The target is a bacterial blue (type 1) copper domain-containing protein, possibly one domain of a larger chain.

Target sequence: MGKLRMLAAAGALVLAACSSTPAPQEVRVEATEFAFGPATIEVTAGLPVTLTLANVGSVEHDLTVQEIPLAERSAAEGPMEGHTMSPEAEQAQLHVAAPAGQPAELTFTPTQPGTYEFACSVPGHKEAGMIGTLVVRP

The starting binder is an antibody Fv: VH: EVQLVESGGGLVQPGGSLRLSCAASEFTISDYLMSWVRQAPGKGLEWVSVIFDNGVTFYADSVKGRFTISRDSSKNTLYLQMNSLRAEDTAVYYCARGNKHATFDYWGQGTLVTVSS VL: DIQMTQPPSPLFASVGDRVTITCRASQSIELGVAWYQQKPGKAPKLLIYKASDLESGVPSRFSGSGSETEFTLTISSLQPDDFATYYCQQIYTPPFTFGQGTKVEIK

A model of the two together, with the target as the first chain:
Amino acid sequence: MGKLRMLAAAGALVLAACSSTPAPQEVRVEATEFAFGPATIEVTAGLPVTLTLANVGSVEHDLTVQEIPLAERSAAEGPMEGHTMSPEAEQAQLHVAAPAGQPAELTFTPTQPGTYEFACSVPGHKEAGMIGTLVVRP
Amino acid sequence: EVQLVESGGGLVQPGGSLRLSCAASEFTISDYLMSWVRQAPGKGLEWVSVIFDNGVTFYADSVKGRFTISRDSSKNTLYLQMNSLRAEDTAVYYCARGNKHATFDYWGQGTLVTVSS
Amino acid sequence: DIQMTQPPSPLFASVGDRVTITCRASQSIELGVAWYQQKPGKAPKLLIYKASDLESGVPSRFSGSGSETEFTLTISSLQPDDFATYYCQQIYTPPFTFGQGTKVEIK
């Protein structure tokens, strides 16, 4: 937990708070049949991100980013059991999958500012327009 | 009330062409997944084609390369251009609207296409 | 392509019977099935989506169940208006294939 290490410097907290305290970034993306909402999400480079994929649809969906520079990944797939991963999902550097009607969560820290495409890797879904953009700001 | 009205069916010889139209009312077709579904006489339903709200299209293997789904948002109308028609394309053709679950909640009355010599 | 298999037609039943129609997918489609009713000369009508969710205006005697590869449409007490052909459809991915249909006929 990055919060506990930041708290260990409590003796100078007022001055350390002025210097840069990392805050977790929480983003929520809803999946429906063949769409993400919002289709654009923004995060800050160097800060941890907790992404929740909330699947409100009838079929499984995932969120994949094929290539993205990361400092650390805690889970590539999230807590989804019994699903067969596509070749695209197996090769993705970010991957979280949610069964129909259930949320899933992924934590990661992006390191390079830029724009990165995310997509559902279930066959046919990206082609049907299940795509979004992850904007990593400096 | 949502309505879908197909037109343009008729008798055509093998190798010929037809263009089907589906006029939509009470909703904007470009906001929905739209599909063509056909039914040969005495047979079951066969999915033919879809156009998604983003304009991406898919086709059944039996019609790929011969049929083209399209839309004109200014006329709120869906089209199916059918080329190189075959006897096995003889069917009633339905226009259908897909909801957010990709299920077809509204259908037109259908238009008959007969392909024979 | 995902194939949807329904039992052979017709299925004979009497008014008041509990009628069960099955549908099998050639691979897991989770809850990605819809059920339609079609009467002769009419367009299909959506009954069930998401495997078990009842479409607005559909009588409560209709219900759906199942997941993955095995799905069931149930009519709890068959009414005269229910003699029709019933189709399942997968919406997991294009092509959005239909089952061949199960016709419910009066015994």
């Amino acid at each position: 937990m990055g919060k506990l290490r930041m708290l260990a410097a409590a003796g100078a907290l007022v001055l350390a708070a002025c210097s840069s305290t990392p805050a977790p970034q929480e983003v929520r993306v809803e999946a429906t049949e063949f769409a993400f909402g919002p289709a654009t999400i923004e995060v800050t480079a160097g800060l941890p991100v907790t992404l929740t994929l909330a699947n409100v649809g009838s079929v499984e969906h995932d969120l994949t980013v094929q290539e993205i520079p990361l400092a650390e990944r805690s889970a590539a797939e999230g807590p989804m059991e019994g699903h067969t991963m596509s070749p695209e999902a197996e090769q993705a550097q970010l991957h979280v999958a949610a069964p129909a009607g259930q949320p899933a969560e992924l934590t990661f820290t992006p390191t390079q500012p830029g724009t990165y495409e995310f997509a559902c890797s279930v066959p046919g879904h990206k082609e049907a327009g299940m795509i979004g953009t992850l904007v990593v700001r400096p | 009330e949502v309505q879908l009205v197909e037109s343009g069916g008729g008798l055509v010889q093998p190798g010929g062409s037809l263009r089907l139209s589906c006029a939509a009312s009470e909703f904007t077709i470009s906001d929905y997944l739209m599909s063509w579904v056909r039914q040969a006489p005495g047979k079951g339903l066969e999915w033919v084609s879809v156009i998604f709200d983003n304009g991406v299209t898919f086709y059944a293997d039996s019609v790929k390369g011969r049929f083209t789904i399209s839309r004109d948002s200014s006329k709120n109308t869906l089209y199916l251009q059918m080329n190189s028609l075959r006897a096995e394309d003889t069917a009633v053709y339905y226009c259908a609207r897909g909801n957010k679950h990709a299920t077809f909640d509204y259908w037109g009355q259908g238009t008959l296409v007969t392909v024979s010599s | 392509d995902i194939q949807m298999t329904q039992p052979p037609s017709p299925l004979f039943a009497s008014v008041g019977d509990r009628v069960t129609i099955t549908c099998r997918a050639s691979q897991s489609i989770e809850l990605g099935v819809a059920w339609y009713q079609q009467k002769p000369g009419k367009a299909p009508k959506l009954l069930i989506y998401k495997a078990s969710d009842l479409e607005s205006g559909v009588p409560s005697r209709f219900s759906g169940s199942g997941s993955e590869t095995e799905f069931t449409l149930t009519i709890s007490s068959l009414q005269p208006d229910d003699f029709a052909t019933y189709y399942c459809q997968q919406i997991y991915t294009p092509p959005f294939t239909f089952g061949q249909g199960t016709k419910v006929e009066i015994k």

The site is mostly loop, with some strand and helix, and covers T32 to A35, V56 to E60, A100 and G101, and much of V122 to G129. Binder residues carry a VH or VL prefix, and those without one belong to the target. Numbering runs sequentially along each chain. All structures and binding effects here are computed, not measured, and may be mistaken. Each trial is compared with the baseline, the best design so far.

Applied to the starting binder, VL G32F is predicted to be highly detrimental to binding. The glycine, in CDR-L1, only grazes S58 and V59, and the variant yields no reliable pose. A phenyl ring may simply not fit so close to the target loop. The starting design remains the baseline.

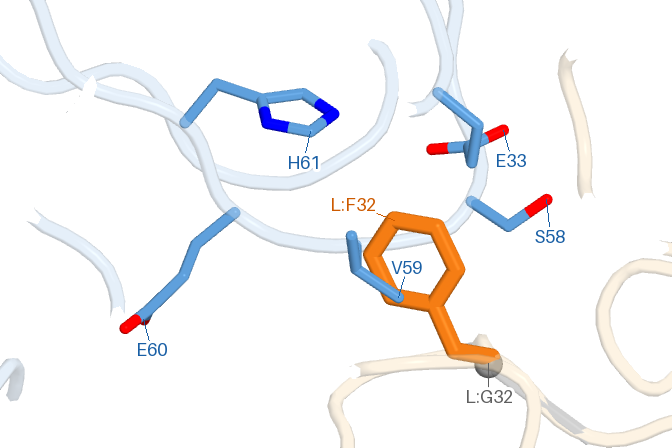
VL G32F laid onto the starting pose near S58, V59 and E60, with the old side chain gray, the new one orange and target residues blue. These views use one predicted model apiece and draw its polar contacts as dashes; a bond that most other predictions lack is treated as absent in the text.

The predicted call for VL Y92T is that binding is down. The CDR-L3 tyrosine packs against V59, E60 and V122 and hydrogen bonds to E60. Threonine keeps the V59 contact and the backbone hydrogen bond to H125, but loses E60 and V122. Its shorter reach is a plausible cause, and the tyrosine stays.

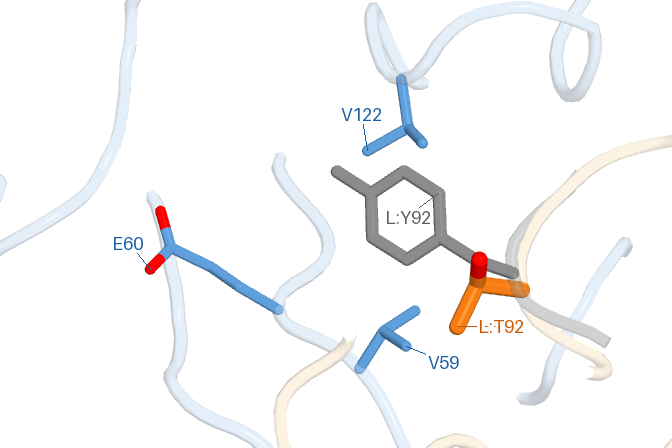
VL Y92T with target residues V59, E60 and V122.

According to the prediction, VH K100L + VL I91T + VL Y92M binds about as well as the baseline. VH position 100 in CDR-H3 only brushes E33 with either side chain. VL T91 gives up the isoleucine's packing on E33, and VL M92 loses E60 and V122, as threonine did. Meanwhile VH H101 gains a hydrogen bond to E33, and VH A102 stops packing there. Gains and losses may cancel, so this does not show that the tyrosine is dispensable. Nothing is carried forward.

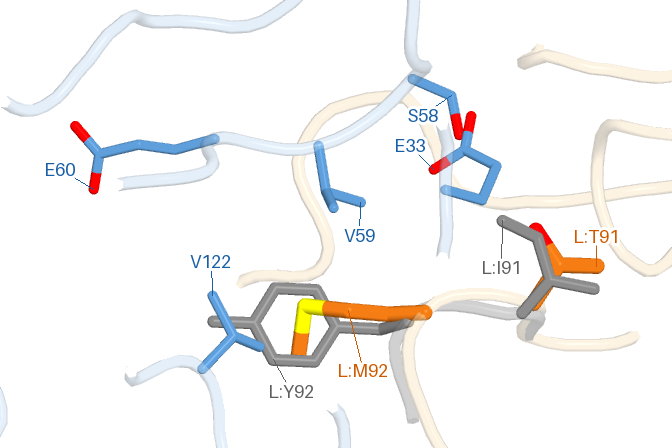
VL Y92M and VL I91T with target residues E33, S58, V59, E60 and V122.

In this model, VH F52L appears to leave the binder better at binding the target. The CDR-H2 phenylalanine packs on F34 and A128, while leucine keeps only A128. CDR-H3 changes its contacts too: VH K100 forms a backbone-to-backbone hydrogen bond with E33, VH H101 packs on G57, and VH A102 loses its packing on E33. The smaller hydrophobe may let that loop settle more favorably. This variant becomes the baseline.

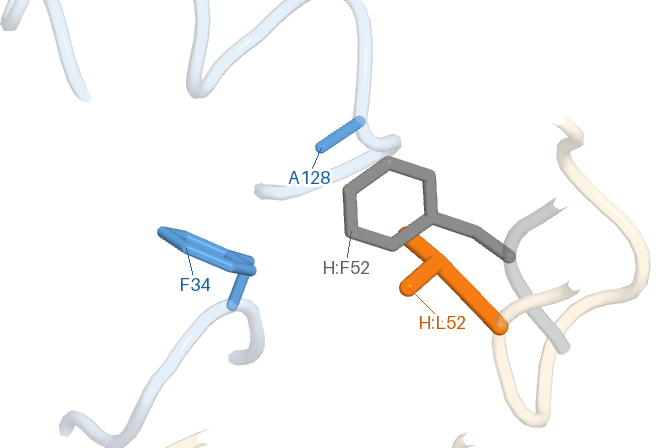
VH F52L with target residues F34 and A128.

Once VH L52F + VL Y92M + VL F96L is made, the binder is expected to grip more loosely than the baseline. VH F52 regains F34, VL M92 loses V122 and the hydrogen bond to E60, and VL L96 in CDR-L3 barely reaches F34. Some packing appears on E33 and F34, but VH H101 lets go of G57 and S58, and VH N54 loses its hydrogen bond to the A128 backbone. Undoing the leucine at VH 52 probably contributes, though the effects are not separated. The baseline stands.

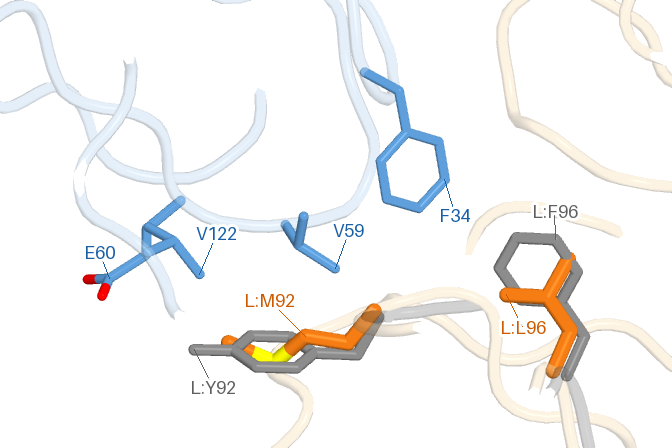
VL Y92M and VL F96L with target residues F34, V59, E60 and V122.

After VH N54S + VH K100I + VL T93V, the binder is predicted to bind more loosely. In CDR-H2, serine loses the asparagine's hydrogen bond to the A128 backbone. VH I100 keeps the lysine's packing on T32 and backbone bond with E33. VL V93 in CDR-L3 trades a hydrogen bond to the P123 backbone for packing on G124 and H125. Packing around E33 and F34 is reshuffled, and VL L31 loses both its backbone bond with S58 and its contact with A100. The lost hydrogen bonds could explain the drop, but no single mutation can be blamed. The set is dropped.

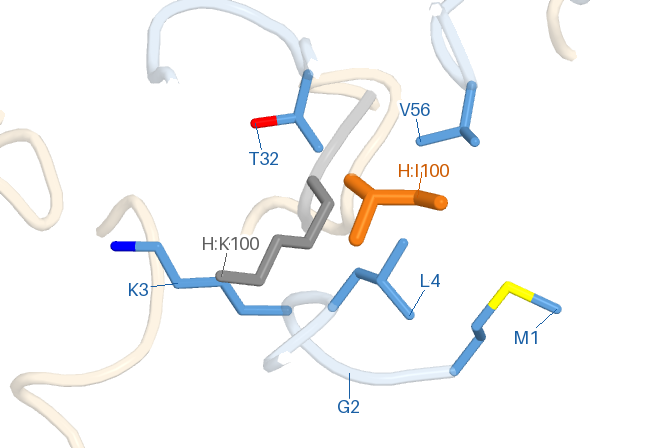
VH K100I with target residues including T32 and V56.

VH L52W + VH N54Y + VL K50L is predicted to be severely detrimental to binding. In the baseline, VH L52 packs on A128, VH N54 bonds to its backbone, and VL K50 in CDR-L2 rests against S58. The variant has no dependable pose to compare. Crowding by the large aromatics near A128 would fit the earlier preference for leucine over phenylalanine, though losing the lysine may also matter. The baseline is unchanged.

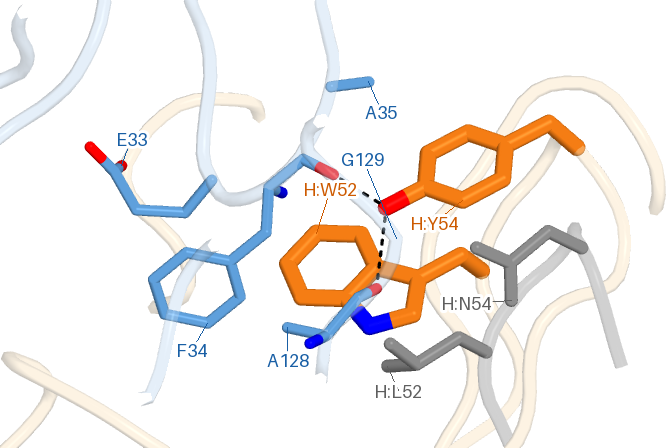
VH N54Y and VH L52W with target residues E33, F34, A35, A128 and G129.

For VL E30Q + VL I91S + VL F96L, the computed call is that binding is up. VL E30 in CDR-L1 sits near the like-charged E60. Glutamine removes that pairing, keeps the hydrogen bond to the E60 backbone and adds packing on V59, but loses the bond to the A100 backbone. VL position 91 touches the target only lightly before and after. VL L96 packs on F34 as the phenylalanine did, and VL P94 now joins it. Charge relief and a better fit around F34 are both candidate explanations. All three mutations enter the baseline.

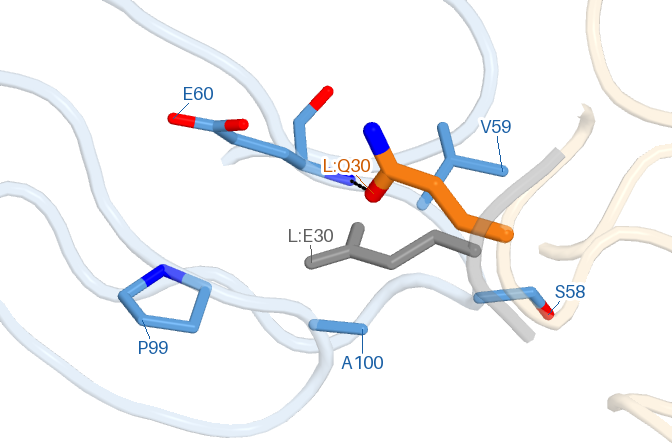
VL E30Q with target residues S58, V59, E60, P99 and A100.

The prediction has VH A102L + VL I29T + VL K50A binding far worse than the baseline. Beforehand, VH A102 packs on F34, VL I29 in CDR-L1 grazes V59, and VL K50 lies against S58. Afterwards, no trustworthy pose emerges. Leucine may overfill the space beside F34, threonine may weaken the loop's hydrophobic support, or alanine may be too short to reach S58. The trial cannot distinguish these, and none of the mutations is kept.

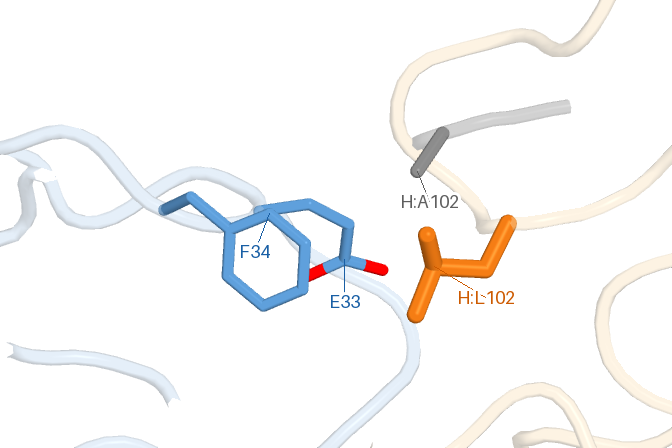
VH A102L with target residues E33 and F34.

In this model, VH K100I alone appears to leave the binder no better or worse at binding. Both residues pack on T32 and form the backbone bond with E33. That bond needs no particular side chain, which may explain why the positive charge is expendable. The baseline keeps its lysine.

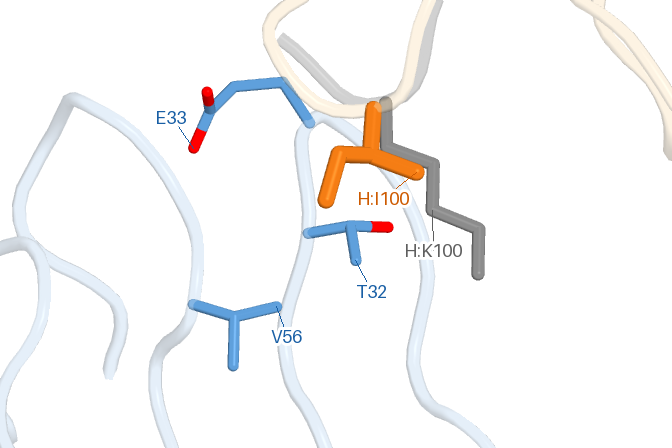
VH K100I with target residues T32, E33 and V56.

With VL P94V, the binder is expected to grip about as tightly as the baseline. Valine packs on F34 just as proline does, suggesting that a compact nonpolar side chain is enough here. The proline stays.

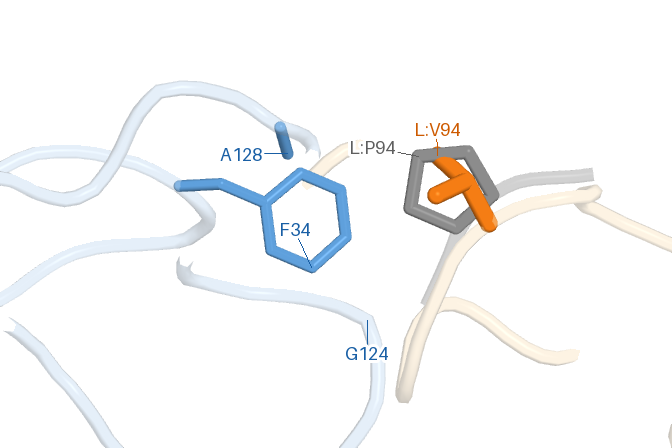
VL P94V with target residues F34, G124 and A128.

After VL Q30E, the binder is predicted to bind as before. Glutamate keeps the packing on V59 and E60 and the hydrogen bond to the E60 backbone, while bringing back the like-charge pairing. That repulsion seems to cost little, so the earlier gain more likely comes from VL I91S, VL F96L or both. Glutamine remains in the baseline.

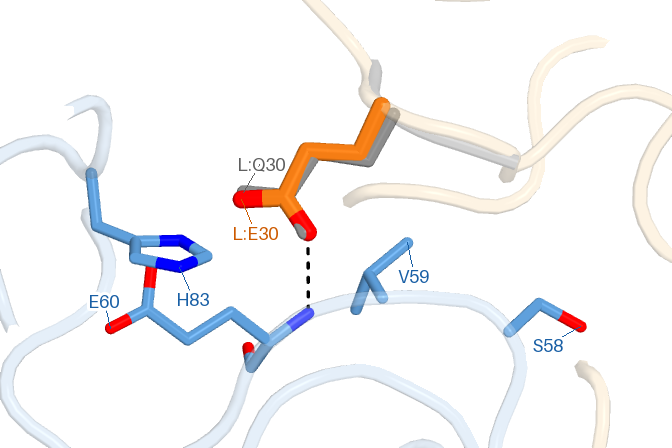
VL Q30E with target residues S58, V59, E60 and H83.

Applied to this baseline, VH N54V + VL K50H + VL L96M is predicted to be detrimental to binding. Valine has no polar side-chain group and loses the hydrogen bond to the A128 backbone. VL H50 keeps the packing on S58 and adds a hydrogen bond to it, while VL M96 still packs on F34. The missing A128 bond is the leading suspect, as it also disappears with serine, but it is not tested alone. The set is not adopted.

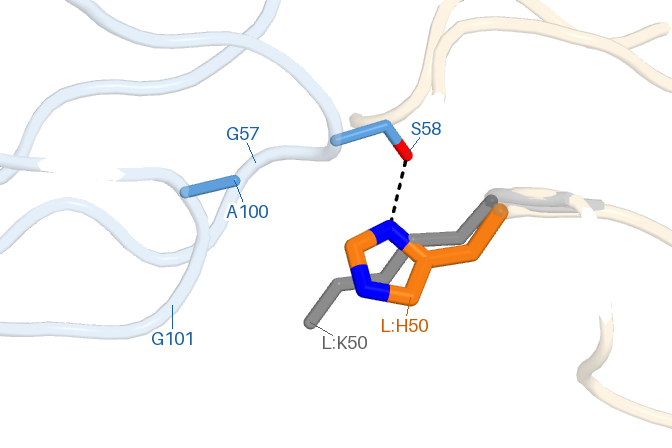
VL K50H with target residues G57, S58, A100 and G101.

According to the prediction, VH N54T + VH K100I + VL T93V binds better than the baseline. Threonine preserves the hydrogen bond to the A128 backbone. VH I100 keeps its T32 and E33 contacts and adds packing on target V56, while VL V93 again exchanges the P123 bond for packing on G124 and H125. The matching set with serine at VH 54 fares worse, which suggests that threonine's branched side chain positions the hydroxyl better. However, that trial starts from an earlier baseline, and no one mutation can be credited here. All three are kept.

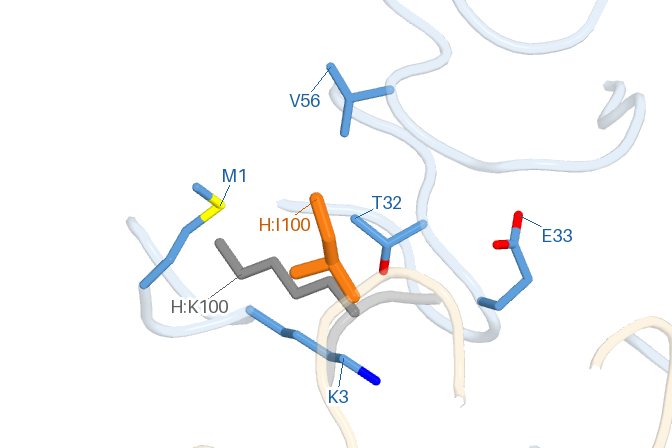
VH K100I with target residues including T32, E33 and V56.

This variant is the overall best, with a confidently modelled interface and predicted binding far better than the start. It carries VH F52L + N54T + K100I and VL E30Q + I91S + T93V + F96L.

Final sequence: VH: EVQLVESGGGLVQPGGSLRLSCAASEFTISDYLMSWVRQAPGKGLEWVSVILDTGVTFYADSVKGRFTISRDSSKNTLYLQMNSLRAEDTAVYYCARGNIHATFDYWGQGTLVTVSS VL: DIQMTQPPSPLFASVGDRVTITCRASQSIQLGVAWYQQKPGKAPKLLIYKASDLESGVPSRFSGSGSETEFTLTISSLQPDDFATYYCQQSYVPPLTFGQGTKVEIK

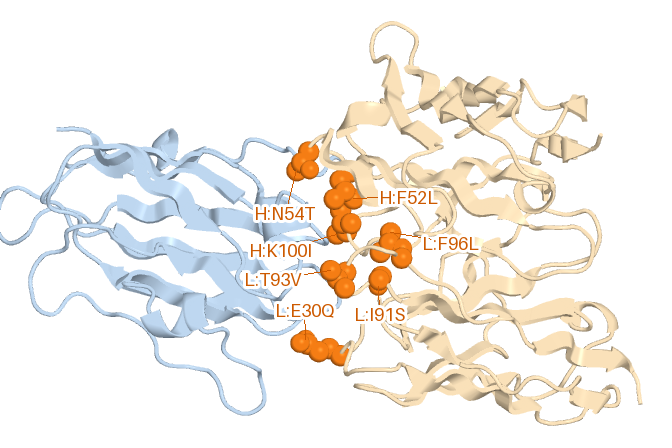
The whole final complex, with the target pale blue, the binder pale orange and side chains that differ from the start as orange spheres.

The predictions favor modestly sized nonpolar side chains around F34 and A128: leucine at VH 52 and VL 96, alanine at VH 102, and proline or valine at VL 94, with VH V56 and VH F58 also covering A128. They favor a side chain at VH 54 that bonds to the A128 backbone, as threonine and asparagine do. Tyrosine at VL 92 spans V59 and V122, and valine at VL 93 can cover G124 and H125. VH H101, VL L31 and VL K50 hold S58, while the backbone of VH 100 pairs with E33. Charge appears to matter little at VH 100 or VL 30.

The clearest things to avoid are phenylalanine at VL 32, threonine at VL 92 and phenylalanine in place of leucine at VH 52. With less certainty, since these changes come only in groups, the predictions also disfavor large aromatics near A128, serine or valine at VH 54, enlarging VH A102, and replacing VL I29 or VL K50.